# Antibody Fv edits against a RidA family protein

The target was a RidA family protein from Bacteroidota, possibly a single domain of it. The binding site lay mostly on helices, with a small contribution from loops. All structures and binding effects described here were computed, and none were measured.

Target sequence: MQKQSFDPWVWGKSTNSAQAVEVTDVKGTLYCSGQVAIDENGVPSNEDMRSQLIQTIKNLEKLISESGYESKNIVRLNVYTTSVNDFFSTCMDVYVPFLKTNGIEQATTLLEVKGLFATLTVELEATVVK

Starting Fv: VH: EVQLVQSGAEVKKPGASVKVSCKASGYNLIHQMISWVRQAPGQRLEWMGYIIFASGKTKYNEKFTGRVTITRDTSASTAYMELSSLRSEDTAVYYCARFGYDPFDLDLDYFSYWGQGTLVTVSS VL: DIQMTQSPSSLSASVGDRVTITCRASQDIDDFLNWYQQKPGKAPKLLLYYADNLQSGVPSRFSGSGSGTDYTLTISSLQPEDFATYFCQQSFSPPFTFGGGTKVEIK

Here is the predicted structure of the unmutated complex.
Amino acid sequence: MQKQSFDPWVWGKSTNSAQAVEVTDVKGTLYCSGQVAIDENGVPSNEDMRSQLIQTIKNLEKLISESGYESKNIVRLNVYTTSVNDFFSTCMDVYVPFLKTNGIEQATTLLEVKGLFATLTVELEATVVK
Amino acid sequence: EVQLVQSGAEVKKPGASVKVSCKASGYNLIHQMISWVRQAPGQRLEWMGYIIFASGKTKYNEKFTGRVTITRDTSASTAYMELSSLRSEDTAVYYCARFGYDPFDLDLDYFSYWGQGTLVTVSS
Amino acid sequence: DIQMTQSPSSLSASVGDRVTITCRASQDIDDFLNWYQQKPGKAPKLLLYYADNLQSGVPSRFSGSGSGTDYTLTISSLQPEDFATYFCQQSFSPPFTFGGGTKVEIK
């Protein structure tokens, strides 16, 4: 598997993502369902968005690892949030280290949505390759 | 650069209230939170709470919830911390601090910027 | 509340020495730990976040390590300007509690 990131504009550096990611010679592709802050018993969190993101990342990492993939090979990560302002204001010290620590160079769409499951406020959808 | 400029030192009697201001300049605060942290003489830093600047949503340390109120004025780019029912042990330097990312900063990184501190002295 | 225990409370070292400061949390904080430097009369300055991420503009002689409940700040070669008190802070969940501090004195 070969990966290449494309960043044709200087302003793209501040987005915590690549403008495009090309993958070739792929041996497998994992399409993850959106992950949210739900515990092992299916109970959604009532915590704030930042705490929900911490749990969401743990759920995503567990899913990727148990599927035989590696978080470093996330090539697309979509972010859905009920408030873009709350996400940028309170979540970046969780989101940025997740990307940096795993060496993730991904394409991203970040969207504000009217609602998520139950009272949840943030959701991550990953595509991983190997 | 973000600069956080706090109001001047205050001397108060026990039972009074104090309101400390923290004015931001240089950048838009729309995607930022402002935290308040205090440090009594010779003591560790103590987180008091934050406000999400755009929405006005707050989170407080339960130790202070009955006495602390954090607010902001978006038109003045200013956050406020009010502490009521002052006691001598509330004598401290009170700091505001900005945490978060500016998505228009080309050197996007996690950062914190602190105000200069405001000494509040509570004495009989 | 998550309690943060920091050691030593003070130390003396010479310029060029390797200095190690430890911080222990009362529960797993999942690497959500910050390190600050504070000089007398000044506000704290962030050195590291998320255990080992160096803040922009901080010299590379500062490094962080650890996981779970036990974390370490290392200054690889102490400089005269590193005379200060160092604090850890957990950023895992509110209230975001601080360690008691380590005063570093340069001989």

Numbering is sequential along each chain. Binder residues are marked VH or VL, and unmarked residues belong to the target. Each variant was built on the incumbent, the best design up to that point, and compared with it.

## CDR-L2 and CDR-L1

Introducing VL Y50D lowered predicted binding. The CDR-L2 tyrosine had rested against P97, whereas aspartate only grazed P97 and D93. The salt bridge from VH D109 to K100 also disappeared. A short carboxylate was probably a poor cover for proline, particularly near an acidic residue. The edit was dropped.

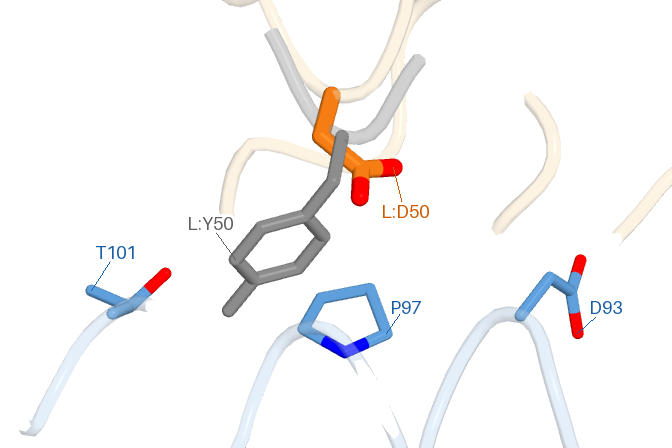
VL Y50D near target D93, P97 and T101, with the old side chain gray, the new one orange and target residues blue. Throughout, dashed lines are the polar contacts of just the one model drawn; the discussion ignores those that don't recur across predictions.

VL F32W came out as a loss for modelled binding. Both rings lay against the hydrophobic pair I54 and V94, but with tryptophan the backbone hydrogen bond between VL F92 and R50 was lost. The larger ring may have nudged CDR-L3, a cost that new contacts elsewhere did not offset. Phenylalanine stayed.

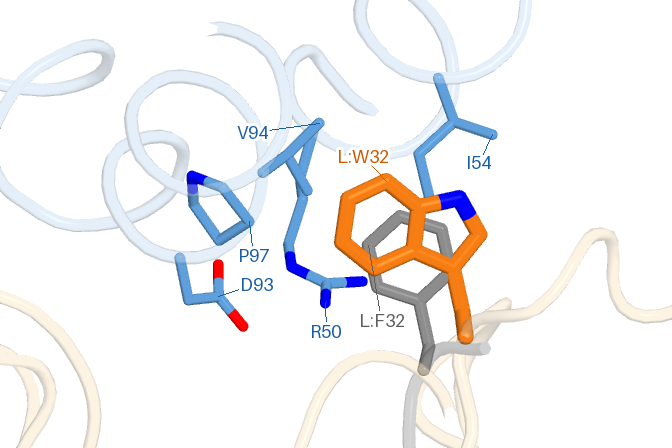
VL F32W among target R50, I54, D93, V94 and P97.

## CDR-H3 along the M92–P97 helix

The VH Y110W variant's predicted grip was about as tight as before. Tryptophan leaned on D93 just as tyrosine had, so the extra ring area found no new partner. The edit was not kept.

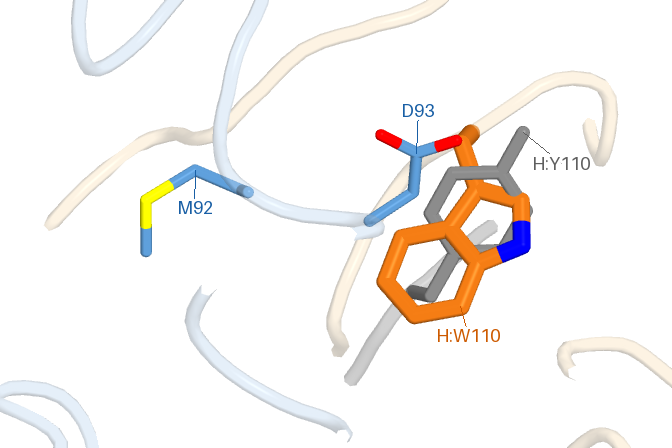
VH Y110W beside target M92 and D93, with the old binder laid onto the new pose.

With VH Y101F included, the binder was expected to track the incumbent closely. Tyrosine had contacted M92, and phenylalanine spread across D93, V96 and P97 as well, while VL Y49 lost contact with P97. The hydroxyl seemed dispensable on this largely nonpolar surface, but removing it brought no net benefit, and tyrosine remained.

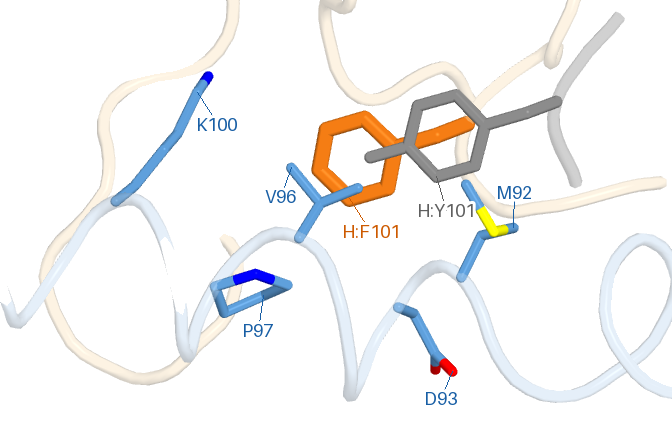
VH Y101F with target M92, D93, V96, P97 and K100.

## CDR-L3 and the neighboring loops

Introducing VL P94Y raised predicted binding. Proline had made no consistent contact, whereas tyrosine reached D48 and R50. An aromatic face suits arginine's flat guanidinium group, which plausibly explained the gain. VH I52, VH P103 and VH L108 also picked up contacts. This variant became the incumbent.

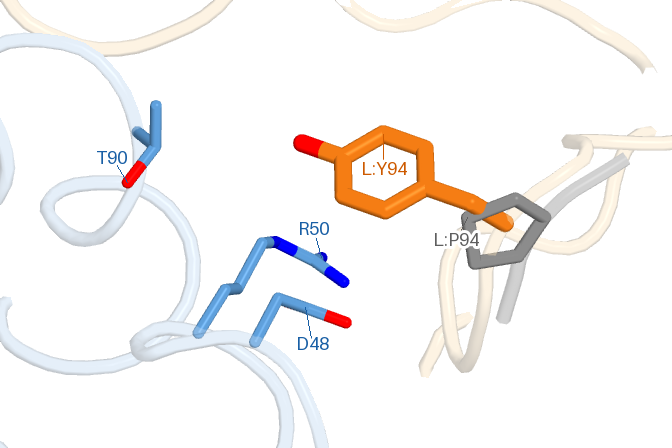
VL P94Y near target D48, R50 and T90.

VH K59R/Y101T/Y110F with VL F32M amounted to a computed loss for binding. VH R59 formed a salt bridge with D48, and VH F110 sat more firmly on D93. However, VH T101 gave up most of the tyrosine's coverage, which in this incumbent spanned M92, D93, V96 and P97. VL M32 kept I54 but lost V94. The reduced nonpolar coverage may have outweighed the salt bridge, though no edit was isolated. None was carried forward.

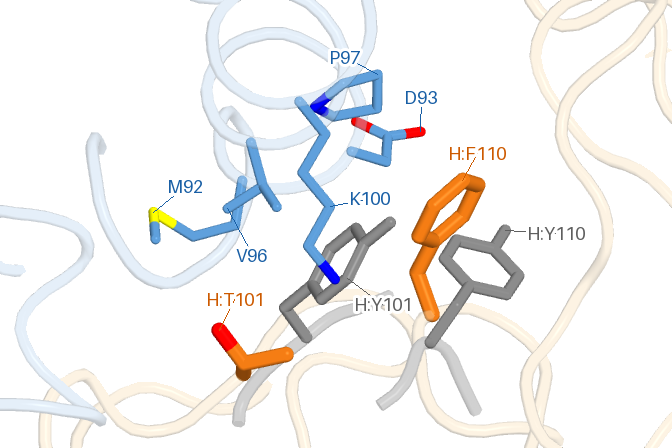
VH Y101T and VH Y110F with target M92, D93, V96, P97 and K100.

The modelled grip of the VH H31S/P103D plus VL S91D/Y94F variant was far looser than the incumbent's. VH S31 lost the histidine's hydrogen bonds to N85 and S89 and its contact with F88, and VH D103 largely let go of F88 too. VL D91 gained a salt bridge to R50 but sat close to the like-charged D93. VL F94 preserved the contacts with D48 and R50. Uncovering F88 and crowding acids together were both plausible causes, and the set was discarded.

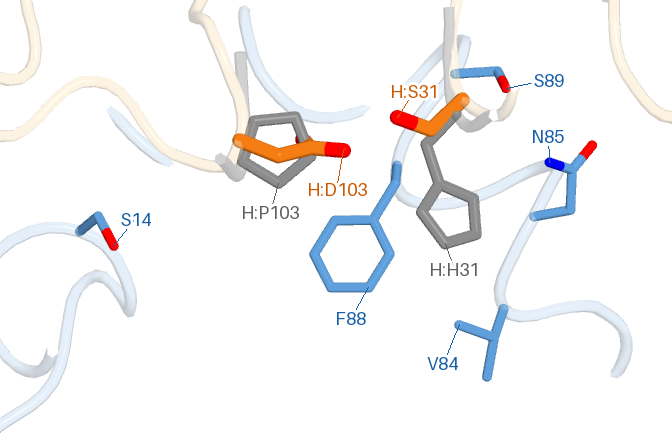
VH H31S and VH P103D near target S14, V84, N85, F88 and S89.

Carrying VL F92G, the binder was predicted to stay level with the incumbent. Glycine gave up the ring's packing against I54, and VL D30 lost a contact with K58, while VH K59 gained a salt bridge to D48. Either the ring contributed little or that bridge compensated. The edit was not adopted.

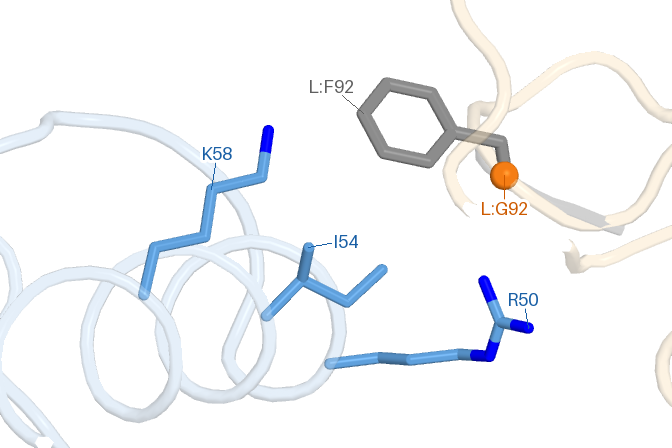
VL F92G beside target R50, I54 and K58.

## CDR-H3 beside K13–N16

Introducing VH L108D left predicted binding essentially intact. Leucine had touched K13, S14 and N16, and aspartate retained only the backbone hydrogen bond to K100. Despite the lysines nearby, it formed no salt bridge. Leucine was retained.

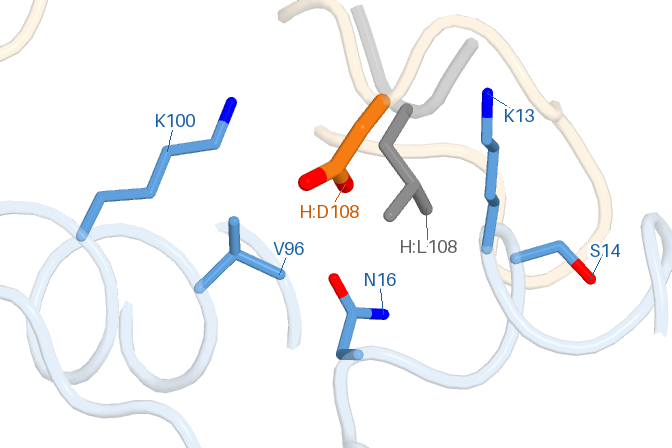
VH L108D with target K13, S14, N16, V96 and K100.

VH L108I made little difference to computed binding. The branched isoleucine held no lasting target contact, not even the bond to K100, which suggested that leucine's contacts on this polar patch were worth little. The incumbent stood.

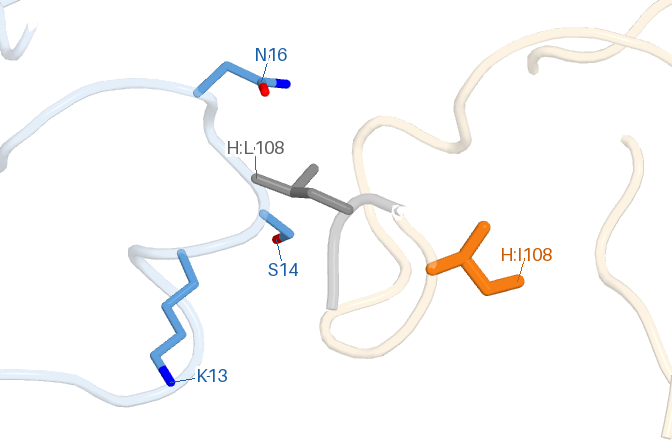
VH L108I near target K13, S14 and N16.

The VH L108N variant's predicted grip was tighter than before. Asparagine kept the backbone hydrogen bond to K100 and replaced leucine's packing with a hydrogen bond to N16. Its neutral amide can both donate and accept, which may explain why it made a bond that the similarly sized aspartate had not. It became the incumbent.

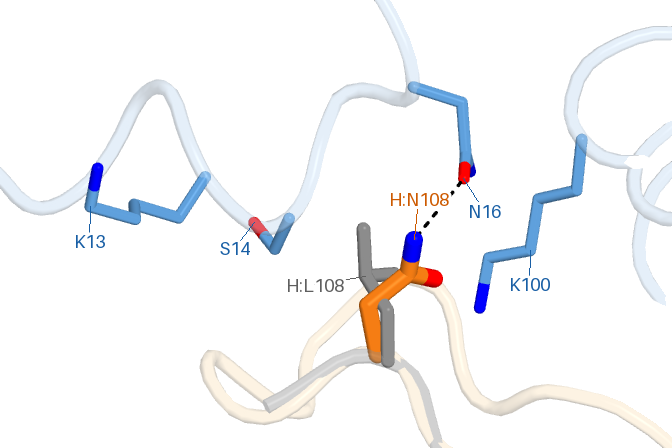
VH L108N with target K13, S14, N16 and K100.

## The VL loops and CDR-H1

With VL Y94S in place, the binder was expected to underperform the incumbent. Serine no longer reached D48 or R50. Contacts also shifted across VH, with VH Y101 leaving D93 and V96 and VH D109 bridging to K100. As with the original proline, a small residue apparently left useful surface uncovered. Tyrosine stayed.

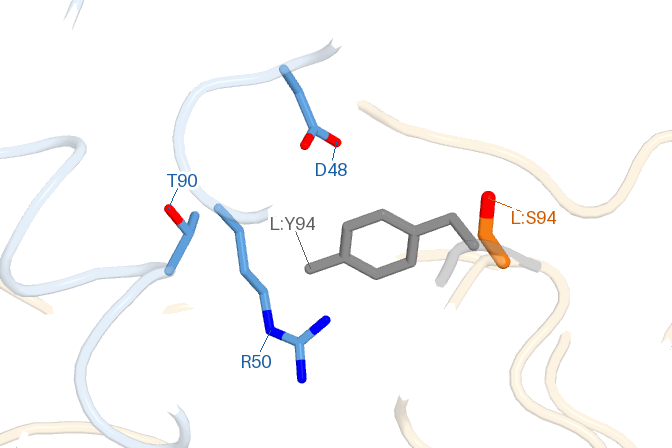
VL Y94S near target D48, R50 and T90.

Introducing VH H31Y/M33A/D107S with VL F92Y raised modelled binding. VH Y31 lay against N85 and F88 without the histidine's hydrogen bonds. VL Y92 kept I54 and extended to K58, adding packing and a hydrogen bond, presumably through its hydroxyl. VH position 33 was marginal to the interface before and after, and VH position 107 made no stable contact either way. The K58 bond was a reasonable explanation, but credit could not be assigned to any single edit. All were carried into the new incumbent.

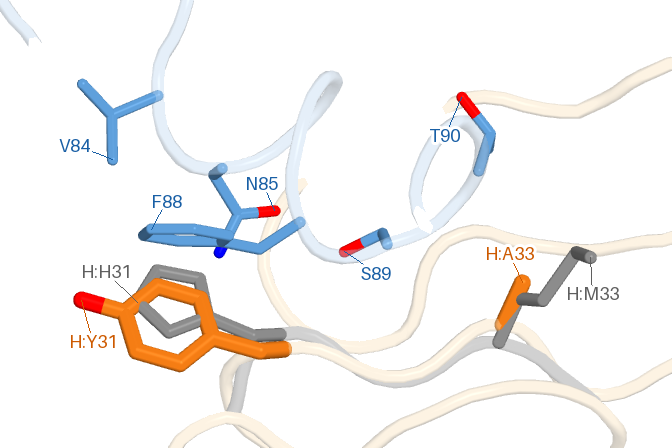
VH H31Y and VH M33A with target V84, N85, F88, S89 and T90.

VL F32D registered as a large loss for predicted binding. Phenylalanine had covered I54 and V94, and with aspartate the complex could not be placed reliably, so its contacts were unknown. Putting a charge against that hydrophobic patch, near D93, was the likely problem. The edit was rejected.

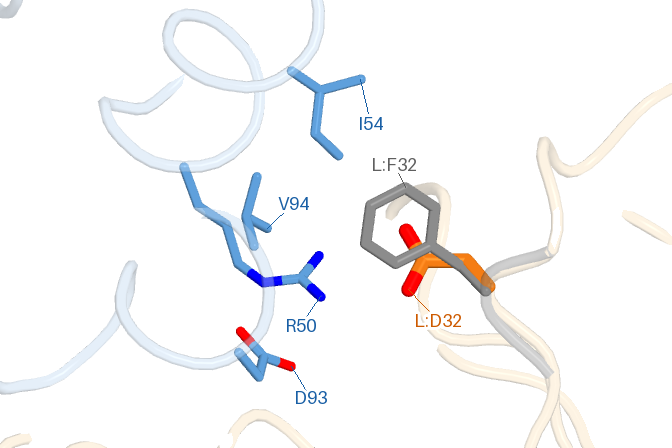
VL F32D near target R50, I54, D93 and V94, with the variant laid onto the earlier design's pose.

## The resulting interface

The best design combined VH H31Y/M33A/D107S/L108N with VL F92Y/P94Y. It was predicted to bind far better than the starting Fv, with a confidently modelled interface.

Final Fv: VH: EVQLVQSGAEVKKPGASVKVSCKASGYNLIYQAISWVRQAPGQRLEWMGYIIFASGKTKYNEKFTGRVTITRDTSASTAYMELSSLRSEDTAVYYCARFGYDPFDLSNDYFSYWGQGTLVTVSS VL: DIQMTQSPSSLSASVGDRVTITCRASQDIDDFLNWYQQKPGKAPKLLLYYADNLQSGVPSRFSGSGSGTDYTLTISSLQPEDFATYFCQQSYSYPFTFGGGTKVEIK

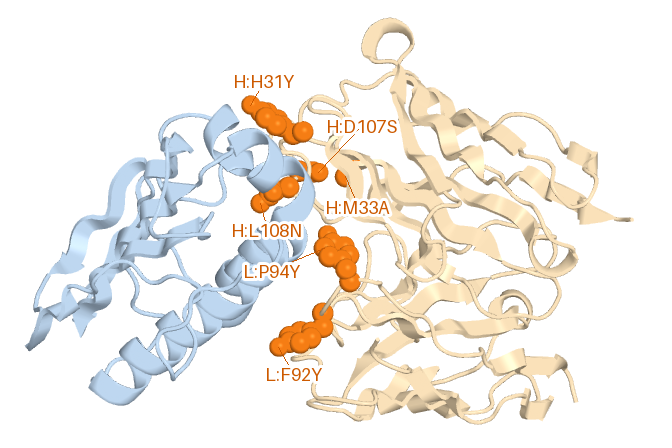
The whole final complex, with the target pale blue, the binder pale orange and side chains that differ from the start shown as orange spheres.

## What the target wants

The predictions favored aromatic side chains at the main VL contacts: phenylalanine at VL 32 over I54 and V94, tyrosine at VL 50 over P97, and tyrosine at VL 94 against D48 and R50. Tyrosine and phenylalanine served equally at VH 101 along the M92–V96 stretch. Tyrosines at VH 31 against F88 and at VL 92 against K58 had support only as part of a combination.

Among polar contacts, the models preferred a neutral amide at VH 108, hydrogen-bonded to N16. The final interface also had salt bridges from VH K57 to D86 and from VH K59 to D48, along with backbone hydrogen bonds involving VH I30 with N85, VH P103 with S14, and VL S91 with R50.

The predictions argued against aspartate on the nonpolar patches at VL 32 and VL 50, and against a small residue at VL 94. Extra bulk was no remedy either, since tryptophan lowered modelled binding at VL 32 and added nothing at VH 110.